A helical surface that mixes greasy patches with charged side chains poses a double problem: a binder must cover the hydrocarbon without stranding a charge away from water or a partner. Here the surface belongs to a MerR family transcriptional regulator from Commensalibacter, possibly one domain of it, and the binder is an antibody Fv. All structures and binding changes described are computed predictions, not observations.

The target reads: MMTFEMFCLNLPEVTSAEIKIWIENQWLRPQEKDGNYLFQEIDEARVHLIIELRDDLGITEDAMSVVLNLLDQLYTTRRQMKYLCEVIATDHYPDTQQKLRHMMTQQVIVDL

The starting antibody reads: VH: QITLKESGPTLVKPTQTLTLTCTFSGFSRFDILAEDSWIRQPPGKALEWLASIELVGYKEYNPSLKSRLTVTKDTSKNQVVLTMTNMDPVDTATYYCARQLNPSSVYWGQGTLVTVSS VL: DIQMTQSPSSLSTSVGDRVTITCRASQDVIFFLAWYQQKPGKAPKLLIYDADSLQSGVASRFSGSGSGTDFTFTISSLQPEDVATYFCQQSLSDPLTFGQGTKLEIK

Numbering runs sequentially along each chain. Antibody residues are marked heavy-chain or light-chain, and unmarked residues are the target's. Each mutant is built from and compared with the working design, the best so far, which at first is the starting antibody.

Heavy-chain L33 rests against L74 and Y75, and heavy-chain V56 also meets Y75. Were the binder to carry heavy-chain L33F/V56S, how would it fare? It is predicted to do worse. No reliable bound arrangement emerges, so the new contacts are unknown. A rigid ring may fit poorly where leucine sits, though either swap could be responsible.

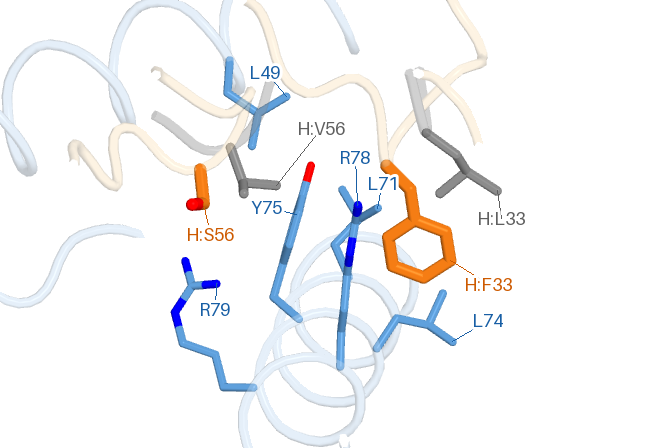
Heavy-chain L33F/V56S near L74 and Y75, with old side chains gray, new ones orange and target residues blue. Dashes in these pictures mark polar contacts in a single prediction; the text follows the consensus of the predictions, so the two can differ.

Consider heavy-chain L33W, again beside L74 and Y75, with light-chain D28H/S93T. Light-chain D28 hydrogen-bonds to H92 and Q97, while light-chain S93 grazes E86. Can this mutant out-bind the working design? No, it is predicted to fall short. Its placement is uncertain, but the bulky indole may crowd the helix, and histidine may not reproduce the aspartate's hydrogen bonds.

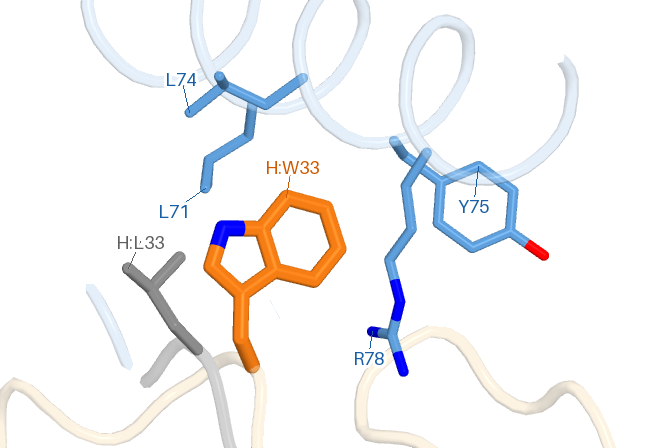
Heavy-chain L33W with L71, L74, Y75 and R78.

Heavy-chain I32 brushes L57, L71 and Y75, heavy-chain Y58 lies against R79 and hydrogen-bonds to it, and light-chain A51 just reaches R101. Is it true that heavy-chain I32T/Y58K with light-chain A51Q should bind more poorly? Yes, the prediction is far worse. With no trustworthy structure, one can only infer that a lysine facing R79 trades ring packing for charge repulsion.

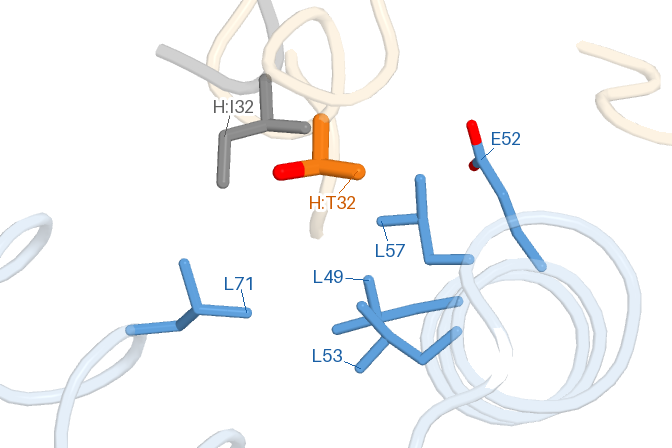
Heavy-chain I32T with L49, E52, L53, L57 and L71.

Light-chain I30 nestles against C85, A89 and Q97. How would light-chain I30T fare together with heavy-chain Y58Q, at the R79 contact? The model rates it far worse and cannot place it with confidence. Both swaps put smaller, more polar groups at packing sites, which plausibly leaves less nonpolar surface buried by each chain.

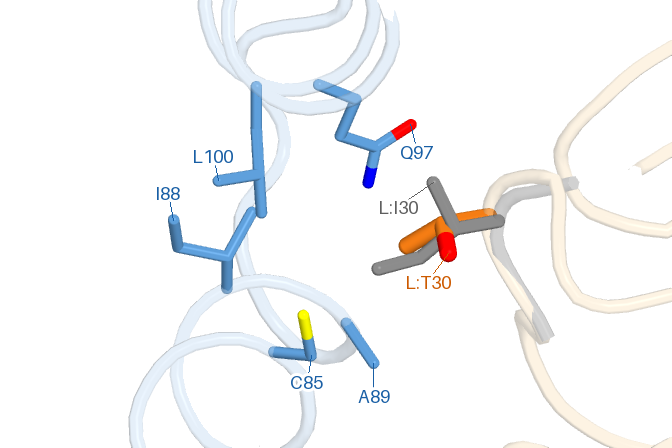
Light-chain I30T with C85, I88, A89 and Q97.

Heavy-chain E54 touches Y75 and forms a salt bridge with R78, heavy-chain Y58 engages R79, and light-chain D52 pairs with R101. Can heavy-chain E54Q/Y58D with light-chain D52W beat the working design? No, weaker binding is predicted. The geometry is unresolved, but two arginines lose their acidic partners, and a new acid near R79 apparently does not compensate.

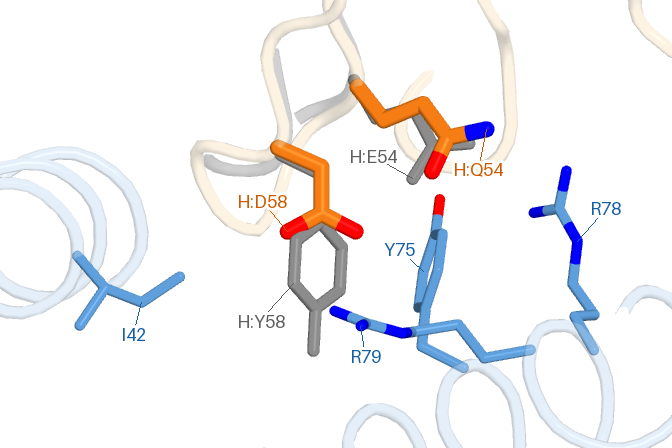
Heavy-chain E54Q/Y58D laid onto the working design's pose, near Y75, R78 and R79.

Heavy-chain V56S/Y58F alters the valine touching Y75 and the tyrosine bonded to R79. Would it be fair to expect poorer binding? No, predicted binding is comparable, and the working design stays.

The serine still meets Y75, and the phenylalanine lies against R79 without the hydrogen bond. Heavy-chain E54 gains a salt bridge to R79 and heavy-chain I32 settles against L71, while heavy-chain T75 loses its hold on E52. This suggests that the tyrosine's ring matters more than its hydroxyl, and that heavy-chain L33F is the likelier liability in the first mutant.

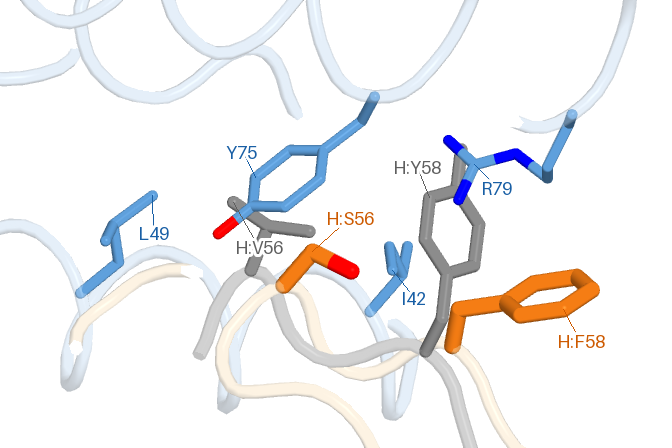
Heavy-chain V56S/Y58F with I42, L49, Y75 and R79.

Heavy-chain L33F/V56W/Y58E changes the residues covering L74, Y75 and R79. Is it true that this should weaken binding? Yes, the computed result is worse, with no dependable picture of the complex. Two larger rings may compete for room around Y75, and glutamate, although opposite in charge to R79, lacks a flat face to lay against it.

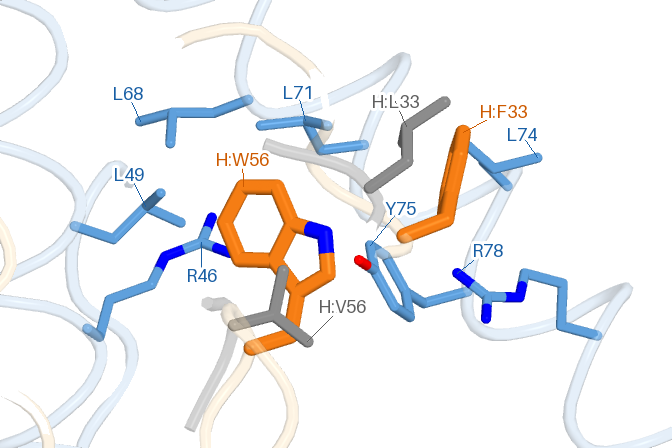
Heavy-chain L33F/V56W laid onto the working design's pose, near L49, L71, L74 and Y75.

Light-chain L92 presses on C85 and E86, and light-chain S93 skims E86. Might light-chain L92F/S93D be expected to bind more poorly? Yes, poorer binding is expected. The new contacts cannot be read, but an aspartate near E86 would bring like charges together, and the ring may suit this spot less well than leucine.

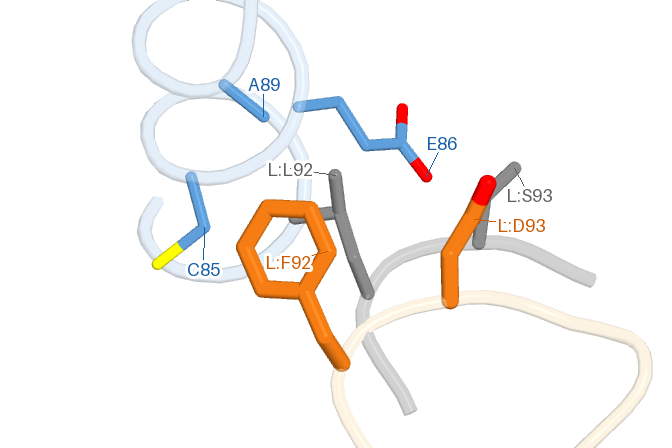
Light-chain L92F/S93D with C85, E86 and A89.

Light-chain F31 lies across L100, R101 and M104, next to the salt bridge from light-chain D52 to R101. Were the binder to carry light-chain F31E/D52G, plus heavy-chain Y58D opposite R79, how would it do? Worse, by prediction, and without a settled binding mode. Stripping out two aromatic contacts and a salt bridge probably costs more than the new acids recover from nearby arginines.

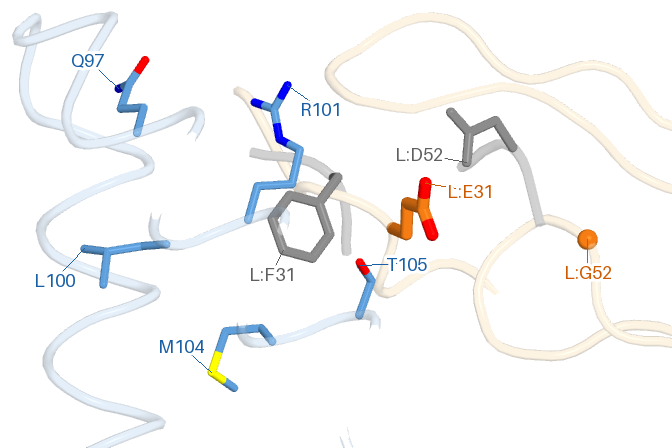
Light-chain F31E/D52G with L100, R101 and M104.

Heavy-chain I32 sits at the edge of L57, L71 and Y75, heavy-chain L33 covers L74 and Y75, and light-chain F32 covers C85 and M104. Can heavy-chain I32G/L33Y with light-chain F32V out-bind the working design? No, it is predicted to fall far short. How it would dock is unclear. Glycine may loosen the loop, tyrosine may crowd the helix, and valine may be too short to reach C85.

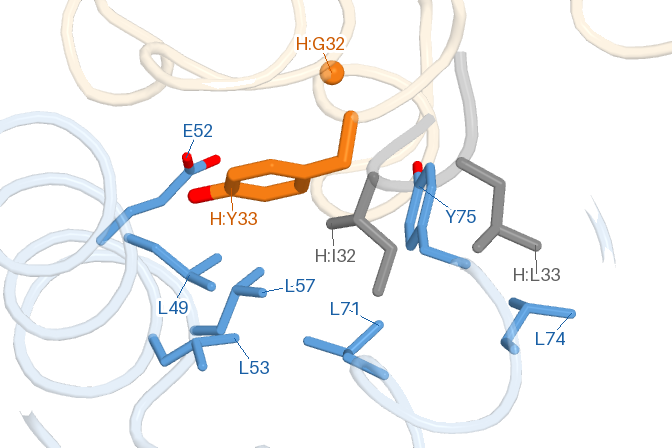
Heavy-chain I32G/L33Y laid onto the working design's pose, near L57, L71, L74 and Y75.

Heavy-chain R29L/L33F/V56S revisits the two swaps beside L74 and Y75 and also replaces an arginine that has no lasting target contact. Is it true that this mutant should bind less well? Yes, it is modelled as worse, again with no firm placement. The added leucine does not rescue the pair, consistent with a continuing misfit at heavy-chain position 33.

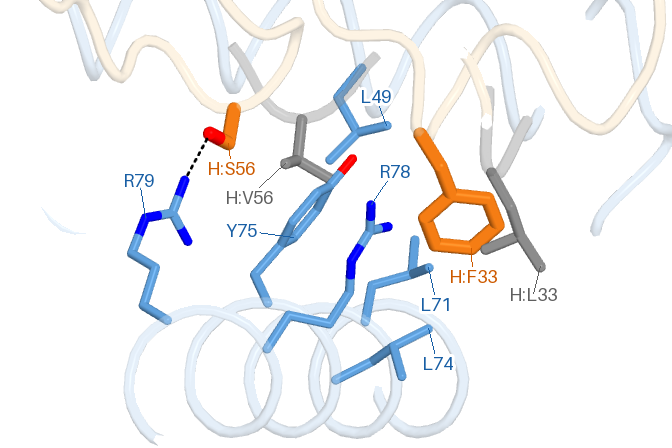
Heavy-chain L33F/V56S with L49, L71, L74 and Y75.

Heavy-chain L55 touches L49, heavy-chain K59 pairs with E41, and light-chain F31 spans L100, R101 and M104. Might heavy-chain L55N/K59H with light-chain F31D be expected to lose affinity? Yes, a loss is predicted. Lacking a credible structure, the explanation rests on chemistry: two greasy side chains turn polar, and a mostly neutral histidine is probably a weak partner for E41.

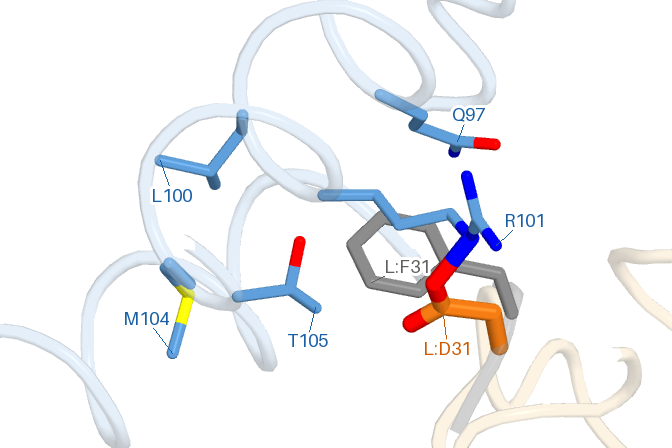
Light-chain F31D with Q97, L100, R101 and M104.

Light-chain D50 shares a backbone hydrogen bond with R101, and light-chain L92 covers C85 and E86. How would light-chain D50Q/L92K fare? Far worse, according to the model, which leaves the new contacts undetermined. Lysine might pair with E86, but it would also put charge over C85 and near K82, while glutamine removes a negative charge near R101. Either could explain the drop.

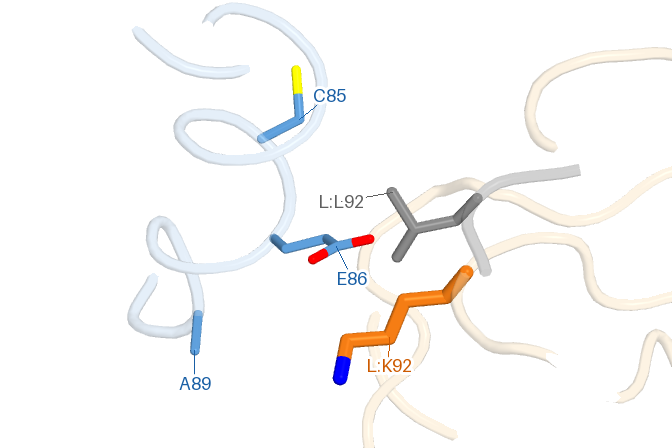
Light-chain L92K with C85, E86 and A89.

Light-chain D28S/F31W replaces the aspartate bonded to H92 and Q97 and the phenylalanine lying on L100, R101 and M104. Can it out-bind the working design? Yes, it is predicted to, and it becomes the working design with both swaps kept.

Tryptophan retains the phenylalanine's partners and extends to Q97, while serine gives up the hydrogen bonds and rests against A89. A broader ring plausibly covers this patch better, which fits the poor showing of mutants with acids there, though the two swaps are not tested separately.

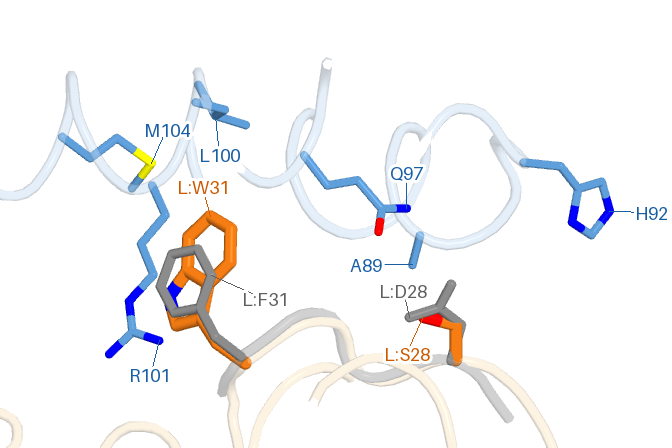
Light-chain D28S/F31W with A89, H92, Q97, L100, R101 and M104.

In this working design, heavy-chain L55 contacts L49 and E52, light-chain F32 contacts C85, and light-chain S93 only grazes K82 and E86. Is it true that heavy-chain L55F with light-chain F32L/S93Y should bind more poorly? No, stronger binding is predicted, and all three swaps join the working design.

The new phenylalanine lies against L71 and Y75, while heavy-chain I32 takes up L49, E52 and L53. The leucine keeps C85 and the tyrosine leans on E86. Some packing is lost, between heavy-chain L33 and Y75, heavy-chain Y58 and R79, and light-chain I30 and Q97. Fuller coverage of the leucine-rich patch may outweigh those losses, but no single swap can claim the gain.

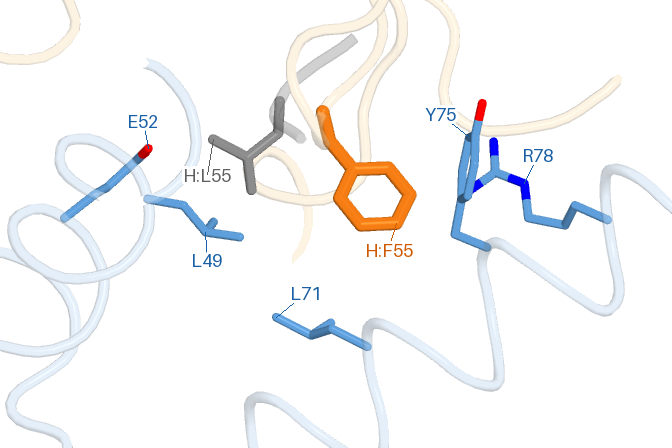
Heavy-chain L55F with L49, E52, L71 and Y75.

Light-chain L32 now touches C85, and light-chain L92 covers C85 and E86 while sharing a backbone hydrogen bond with K82. Might light-chain L32G/L92F be expected to bind more poorly? Yes, far poorer binding is expected, and neither swap is kept.

Glycine makes no lasting contact, whereas phenylalanine preserves the leucine's contacts and adds A89. Heavy-chain I32 also leaves L49, E52 and L53 for L71 and Y75. The gap beside C85 and this shift are likely costs, although both mutants bearing light-chain L92F lose ground, so the ring may contribute.

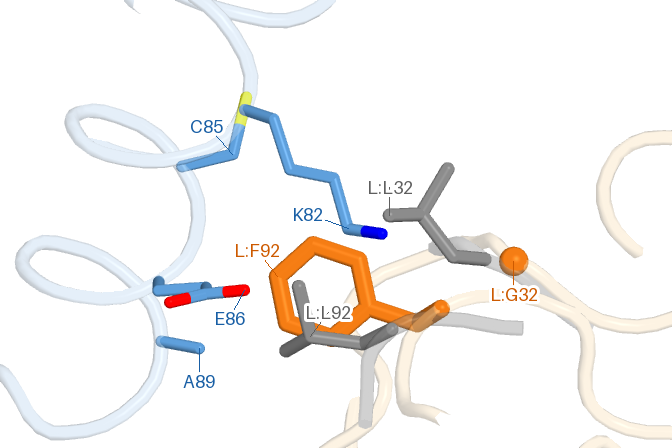
Light-chain L32G/L92F with K82, C85, E86 and A89.

The best design overall carries heavy-chain L55F and light-chain D28S/F31W/F32L/S93Y. It is predicted to bind far better than the starting antibody, with moderate confidence in the modelled interface.

Its sequence reads: VH: QITLKESGPTLVKPTQTLTLTCTFSGFSRFDILAEDSWIRQPPGKALEWLASIEFVGYKEYNPSLKSRLTVTKDTSKNQVVLTMTNMDPVDTATYYCARQLNPSSVYWGQGTLVTVSS VL: DIQMTQSPSSLSTSVGDRVTITCRASQSVIWLLAWYQQKPGKAPKLLIYDADSLQSGVASRFSGSGSGTDFTFTISSLQPEDVATYFCQQSLYDPLTFGQGTKLEIK

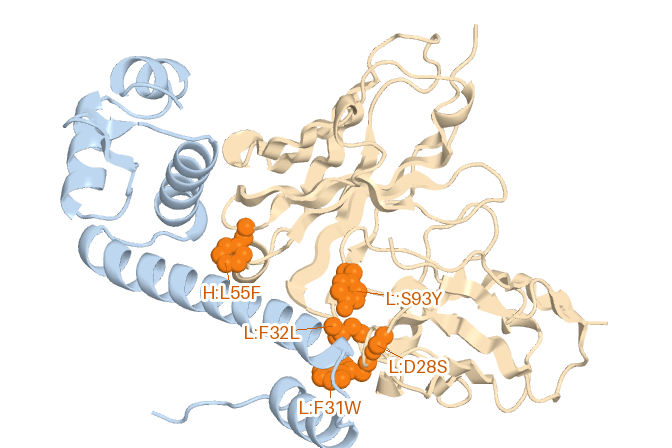
The whole final complex, with the target pale blue, the binder pale orange and side chains that differ from the start as orange spheres.

The predictions favor a binder that covers two nonpolar patches and pairs the charges around them. On one patch, light-chain W31 spreads a large ring over I88, L100, R101 and M104, and aliphatic light-chain I30, L32 and L92 surround C85, flanked by small light-chain S28 at A89 and aromatic light-chain Y93 at E86. On the other, heavy-chain I32 covers L49, L53 and L57, heavy-chain L33 meets L74, and heavy-chain F55 and Y58 set rings against Y75. The salt bridges run from heavy-chain K59 to E41, light-chain D52 to R101 and light-chain D94 to K82.

The predictions disfavor aromatic bulk at heavy-chain 33, loss of the ring at heavy-chain 58, acids at light-chain 31, very short side chains at light-chain 32, and lysine or phenylalanine at light-chain 92. Because every mutant combines swaps, these are inferences about individual positions. Together they point toward nonpolar side chains sized to each spot, with the surrounding charge pairs left intact.